# Swaps in a minibinder against S-adenosylmethionine decarboxylase

The target is S-adenosylmethionine decarboxylase proenzyme from Pseudomonadota.

Target sequence: MIPAELQHSGTHLVADLHGIARALLCDSDAIEALLRQAALAAGATIVYSHFHAFGPGQGVTGVVLLAESHISIHTWPETGFAALDIFMCGGAEPRRALGLIEAGLTPAASTVQELPRGYSVVGP

Starting binder: GLKRKVEELLRRARRGEPLSVDELVELSADLRAEMRRAYERGDRRALRELERARSIFRKAWGLFMERRAGPAEAARYFAR

Folding the sequences together gives this model.
């Protein structure tokens, strides 16, 4: 029997990060570097990334496309908030990516939902 | 405690010693959990000490990321 977690399966982490210093949420280059490094630490393969800064002192929205799916983020410097999602399949480790992103952004609070995607819960 | 751990982490980083992703992630999570506990019990002195520890952690973090990102990316990501 092929274990269900080895087929069409993935883990989607949806995280709300609060209490982040404003300066960290405005810097699209730094955010891109962080998310790319998080993907690499998770064992993922980067295909492409693009990050958009909305203006000086404004937020950032961006995505890192992976062979294993993606990481995306949208920031609100005015409230110290970042909405983050990490979707990874295969042998990549999305919790490791989340840990690195949290270490880099040093939020005061983090709430995370883990959503299994496309696999059976009746596995080994 | 945590302050001593982050101070040693920073000293290792400044000496150029390799730092592991796992130890950084664990220490970051520990700091966040302790700050949450101090906040919930209203311990303002503990919160101030933990905020100082977090500042030290961020310095070590910056050095760690600079080494991982390579020269060009480190120059752009470099926010110490």
């Amino acid at each position: 029997m092929i274990p269900a977690e080895l087929q069409h399966s993935g883990t989607h982490l949806v995280a709300d990060l609060h209490g982040i210093a404003r300066a960290l949420l405005c810097d699209s280059d730094a955010i891109e570097a962080l998310l790319r490094q998080a993907a690499l630490a998770a064992g993922a393969t980067i295909v492409y990334s693009h990050f958009h800064a909305f203006g000086p002192g404004q937020g950032v929205t961006g995505v890192v496309l992976l062979a294993e799916s993606h990481i995306s983020i949208h920031t609100w410097p005015e409230t110290g908030f970042a909405a983050l999602d990490i979707f990874m399949c295969g042998g990549a480790e999305p919790r490791r990516a989340l840990g690195l992103i949290e270490a880099g952004l040093t939020p005061a609070a983090s709430t995370v939902q883990e959503l299994p995607r496309g696999y059976s819960v009746v596995g080994p | 405690g945590l302050k001593r751990k982050v101070e040693e982490l920073l000293r290792r980083a400044r000496r150029g010693e390799p730092l592991s992703v796992d130890e950084l992630v664990e220490l970051s999570a520990d700091l966040r959990a302790e700050m949450r506990r101090a906040y919930e019990r209203g311990d303002r002195r503990a919160l101030r000490e933990l905020e100082r520890a977090r500042s030290i952690f961020r310095k070590a973090w910056g050095l760690f990321m600079e080494r991982r990102a390579g020269p060009a990316e480190a120059a752009r990501y470099f926010a110490r």

All structures and binding effects here are predicted rather than measured, and may be mistaken.

## Round 1: R68S

R68S is predicted to be tolerated in the starting binder, which is the first template, or best design so far. Arg68, on binder helix 3, hydrogen-bonds to the target's Gln37, and serine keeps a link to that residue through a backbone hydrogen bond. The long, charged side chain therefore seems dispensable, but without a gain the template keeps it.

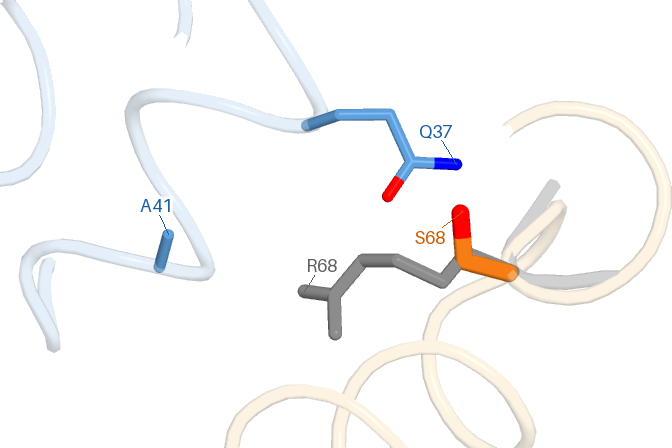
R68S beside target Gln37 and Ala41, with the old side chain gray, the new one orange and target residues blue. The close-ups each come from a single predicted structure, whose polar contacts are dashed; only those that persist from model to model count as bonds in the text.

## Round 2: W61A

W61A is predicted to diminish binding. Trp61, on binder helix 3, lies against a largely nonpolar target patch formed by Leu34, Leu100, Ala103 and Gly104. With alanine, the binder cannot be placed reliably, probably because a methyl group covers too little of that surface. Trp61 stays.

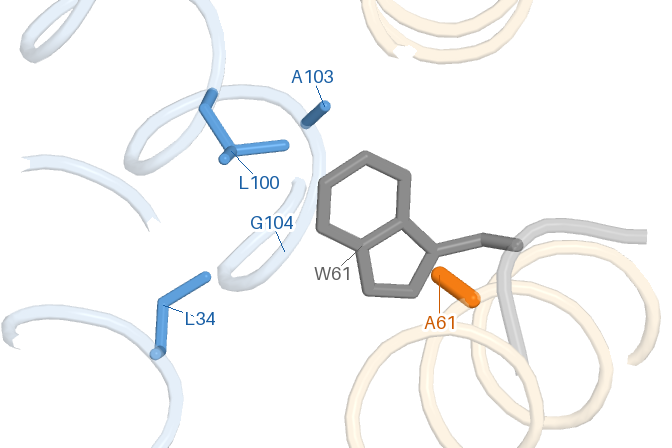
W61A with target Leu34, Leu100, Ala103 and Gly104.

## Round 3: S28P

The swap S28P is predicted to be damaging. Ser28 sits within binder helix 2, against the target's Ala103, and the proline variant has no dependable docked position. Proline lacks the amide hydrogen that helical hydrogen bonding requires, so it may distort this contact helix. The template is unchanged.

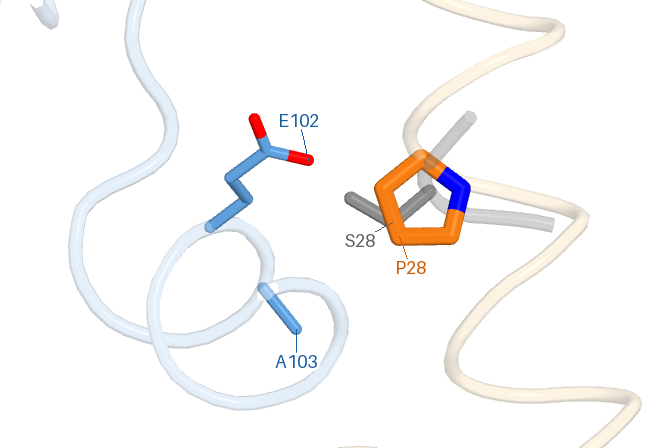
S28P near target Glu102 and Ala103.

## Round 4: R32N

Binding is predicted to diminish with R32N. From binder helix 2, Arg32 rests against the target's Glu102 and forms a salt bridge with it. Asparagine is shorter and neutral, and the modelled complex becomes uncertain, plausibly because the charge pairing is gone. Arg32 is retained.

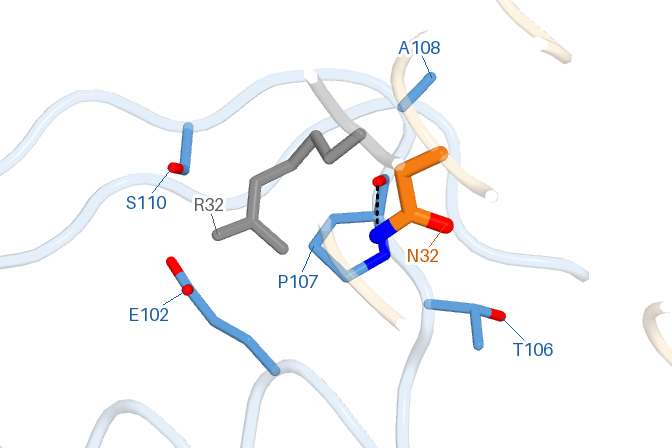
R32N with target Glu102, Thr106, Pro107, Ala108 and Ser110.

## Round 5: Y77H

Y77H is predicted to make little difference. Tyr77, on binder helix 4, touches the target's Ala30 and Ala33, while histidine finds no lasting partner. Elsewhere, binder Arg68 settles against target Gln37, and binder Arg58 loses its packing against target Thr106. These changes may roughly cancel, and the template keeps tyrosine.

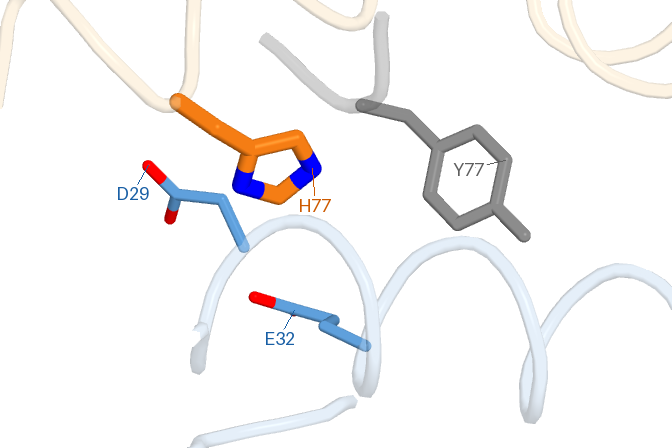
Y77H near target Asp29 and Glu32, with the old binder overlaid on the new pose.

## Round 6: R76P

R76P is predicted to boost binding greatly. Arg76, on binder helix 4, forms a salt bridge with the target's Asp29, whereas proline nestles against target Leu24, Asp27 and Ala30. Binder Tyr77 now reaches target Leu24 and Gly104, and binder Val25 reaches target Leu100. Packing is lost between binder Val21 and target Arg96, and between binder Arg58 and target Thr106.

The compact ring may let the surfaces fit more closely, outweighing a salt bridge that must compete with water. This variant becomes the template.

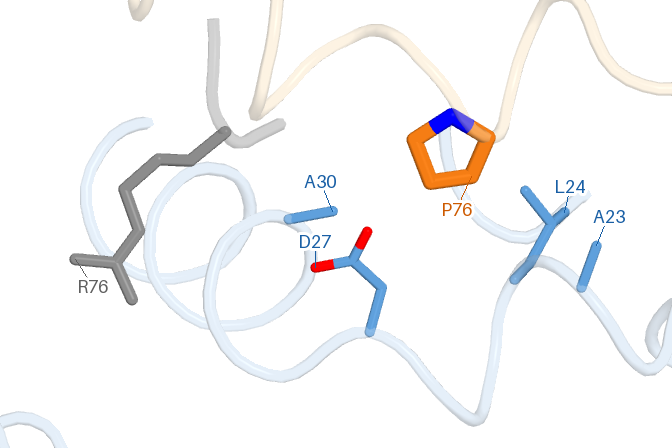
R76P with target Ala23, Leu24, Asp27 and Ala30, the old binder superimposed on the new pose.

## Round 7: W61L

On the new template, W61L is predicted to be severely damaging. Unlike tryptophan, leucine misses the target's Leu34 and only grazes Leu100, Ala103 and Gly104. The binder shifts: its Val21 and Val25 leave target Leu100, and its Pro76 leaves target Asp27, although its Val21 and Arg32 pick up target Arg96 and Thr106, respectively. Hydrophobicity alone seems insufficient where a broad, flat ring can lie. The swap is dropped.

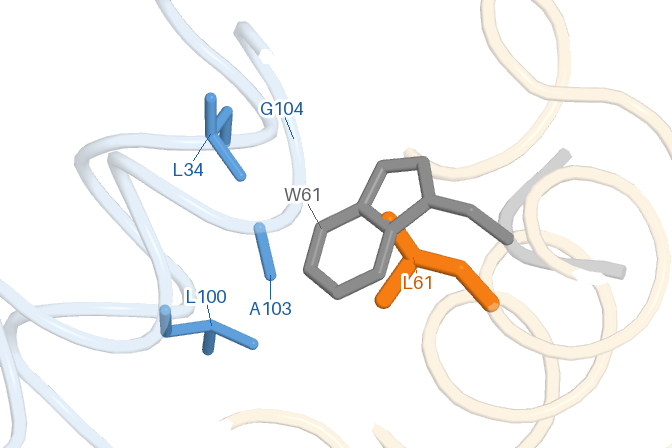
W61L beside target Leu34, Leu100, Ala103 and Gly104.

## Round 8: A72N

A72N is predicted to diminish binding sharply. Ala72, on binder helix 4, only brushes the target's Asp27, yet asparagine leaves the binder without a trustworthy placement. So slight a contact does not explain the loss, though crowding or asparagine's weaker preference for helices could contribute. Ala72 remains.

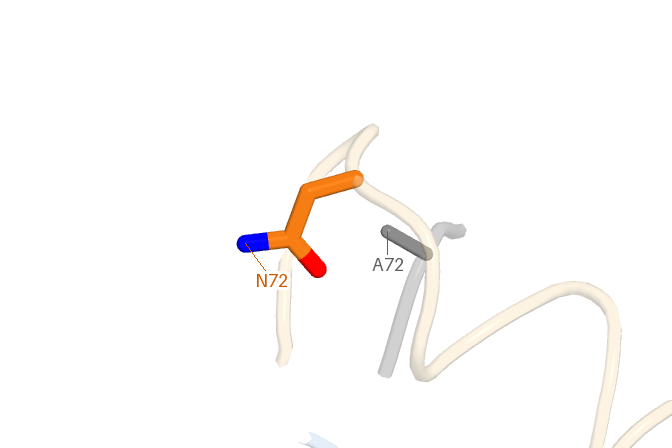
A72N, with no target residue near enough to be drawn.

## Round 9: E73A

E73A is predicted to be advantageous. Glu73, on binder helix 4, lies against the target's Asp29 and Ala33, while alanine just skims target Ala30 and Ala33. Less contact can help if the original fit is uncomfortable: alanine may relieve crowding, repulsion from the acidic Asp29, or both. E73A joins R76P in the template.

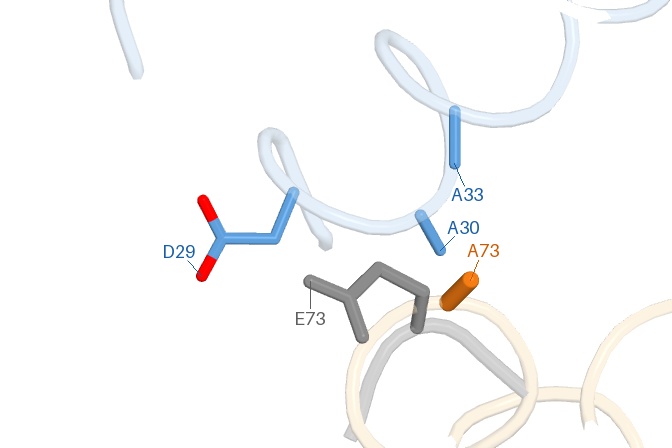
E73A with target Asp29, Ala30 and Ala33.

## Round 10: V25M

V25M is predicted to be tolerated. Val25, on binder helix 2, covers the target's Gly99 and Leu100. Methionine preserves those contacts and extends to target Arg96. The site appears to accept a longer nonpolar side chain without rewarding it, so valine stays.

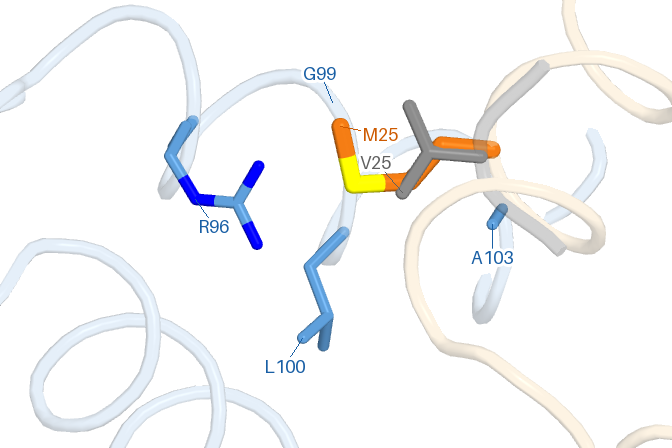
V25M among target Arg96, Gly99, Leu100 and Ala103.

## Round 11: V25Q

At the same position, V25Q is predicted to be damaging. Like valine, glutamine meets the target's Gly99 and Leu100, and it adds a hydrogen bond to the backbone of target Arg96. Since similarly sized methionine is tolerated, polarity is the likelier problem: the new bond may not repay the cost of stripping water from an amide. The template keeps Val25.

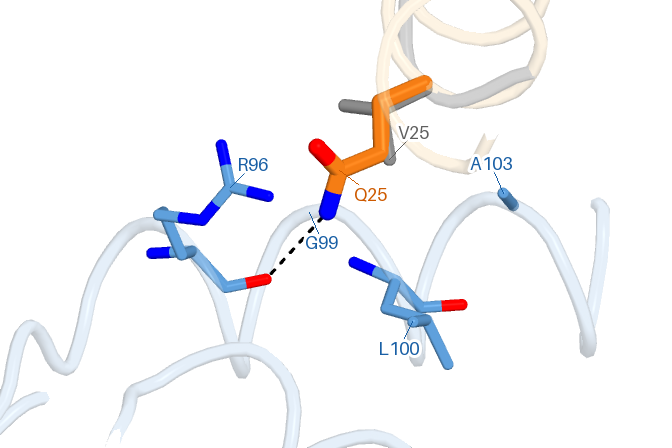
V25Q among target Arg96, Gly99, Leu100 and Ala103.

## Round 12: A73M

A73M is predicted to diminish binding. Where the binder's alanine makes only glancing contact, methionine presses on the target's Asp29 and Ala33, the same partners as the original glutamate. Methionine is uncharged, so repulsion cannot explain why both long residues trail alanine. Limited room fits the comparisons better, and Ala73 stays.

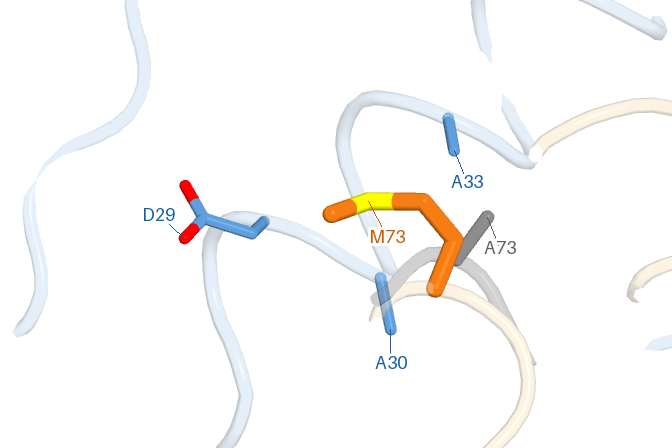
A73M beside target Asp29, Ala30 and Ala33.

## Round 13: D22W

Predicted binding holds about level with D22W. Asp22, on binder helix 2, forms a salt bridge with the target's Arg96, whereas tryptophan leans on that arginine and target Ala41. Binder Pro76 gains contact with target Ala23, and binder Arg68 loses packing against target Gln37. The added packing may simply offset the lost charge pair. The swap is not carried forward.

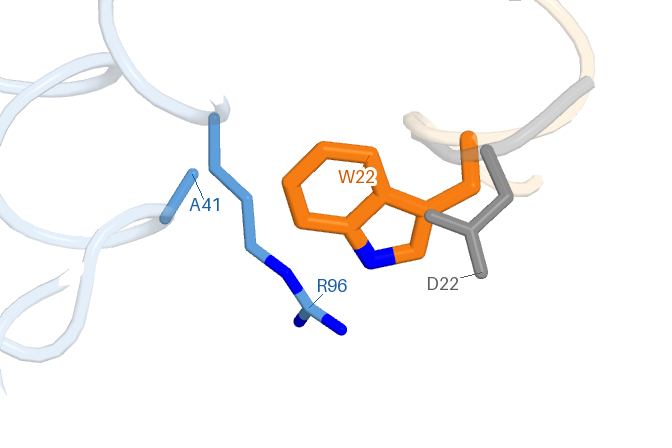
D22W with target Ala41 and Arg96.

## Round 14: R54E

The charge reversal R54E is predicted to be tolerated. Arg54, on binder helix 3, rests on the target's Thr106 and hydrogen-bonds to its backbone, while glutamate hardly reaches it. Binder Phe57 also loses packing against target Ala103 and Thr106, as does binder Arg58 against target Leu24. New contacts from binder Val21 to target Ala41 and binder Arg32 to target Thr106 may compensate. The template stands.

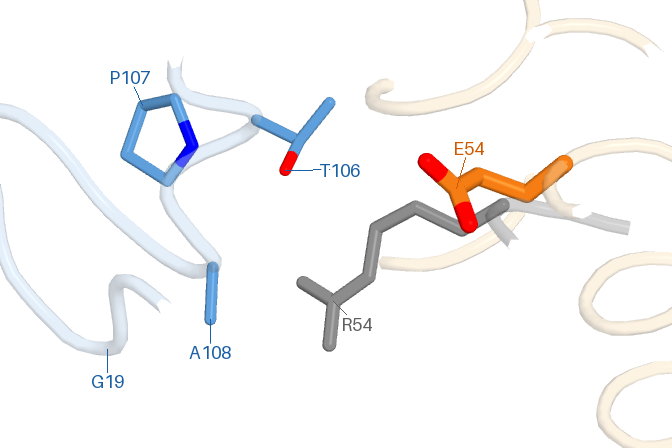
R54E near target Gly19, Thr106, Pro107 and Ala108.

## Round 15: R58P

R58P is predicted to be roughly neutral. Arg58, on binder helix 3, touches the target's Leu24 and hydrogen-bonds to Thr106. Proline instead sits against Thr106, and binder Arg54 gains contact with target Ala108. The contacts do not explain why this helix accommodates proline. Arg58 is kept.

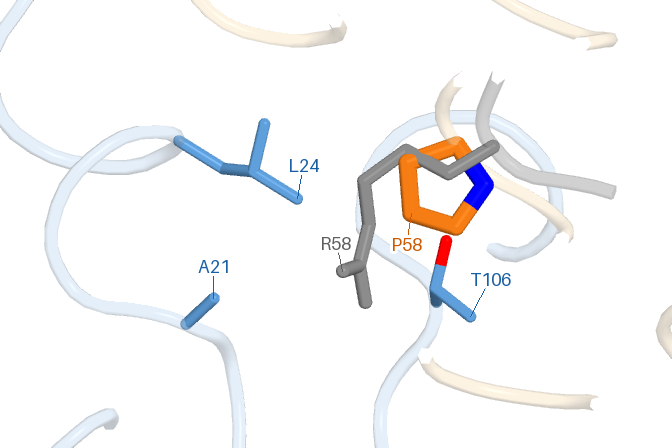
R58P with target Ala21, Leu24 and Thr106.

## Round 16: W61F

W61F is predicted to boost binding. Phenylalanine keeps tryptophan's contacts with the target's Leu34, Leu100, Ala103 and Gly104. In addition, binder Phe64 meets target Leu100, and binder Val21 meets target Ala41. Alongside the alanine and leucine results, this suggests that the patch favors an aromatic face, with the smaller ring letting neighbors close in. The swap enters the template.

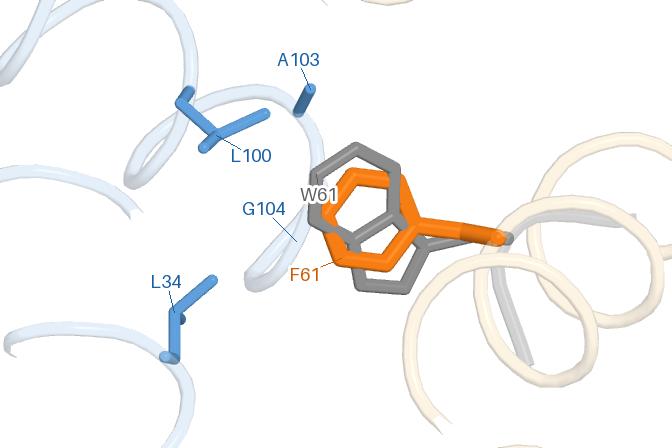
W61F against target Leu34, Leu100, Ala103 and Gly104.

## The design with R76P, E73A and W61F

The best design overall carries these three swaps and is predicted to bind far better than the starting binder, with a confidently modelled interface.

Final binder: GLKRKVEELLRRARRGEPLSVDELVELSADLRAEMRRAYERGDRRALRELERARSIFRKAFGLFMERRAGPAAAAPYFAR

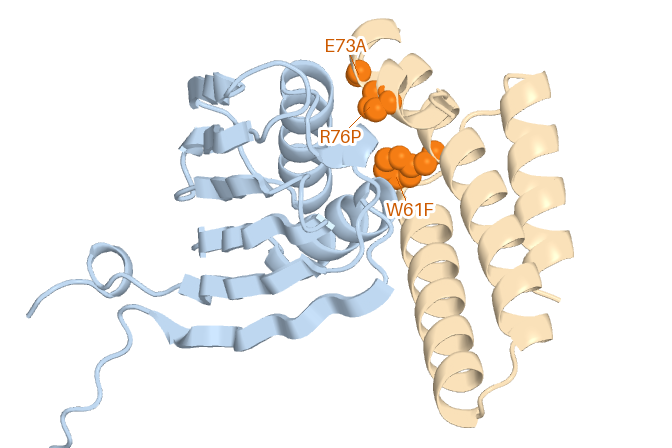
The whole final complex, with the target pale blue, the binder pale orange and the side chains changed by R76P, E73A and W61F as orange spheres.

## What this target wants from a binder

The predictions favor an aromatic ring at binder position 61, preferably phenylalanine, over the target's Leu34, Leu100, Ala103 and Gly104. The binder's Val21, Phe57, Phe64 and Met65 extend this nonpolar surface, though none is varied here. Binder position 25 suits nonpolar valine or methionine, and position 32 favors arginine opposite target Glu102.

On binder helix 4, compact residues fare best: proline at 76, against target Leu24, Asp27 and Ala30, and alanine at 72 and 73. Binder positions 22, 54, 58, 68 and 77 look more forgiving, each on the evidence of a single swap.

The predictions argue against losing the ring at 61, placing a polar amide at 25, putting proline at 28, trading Arg32 for a short neutral residue, or enlarging 72 or 73.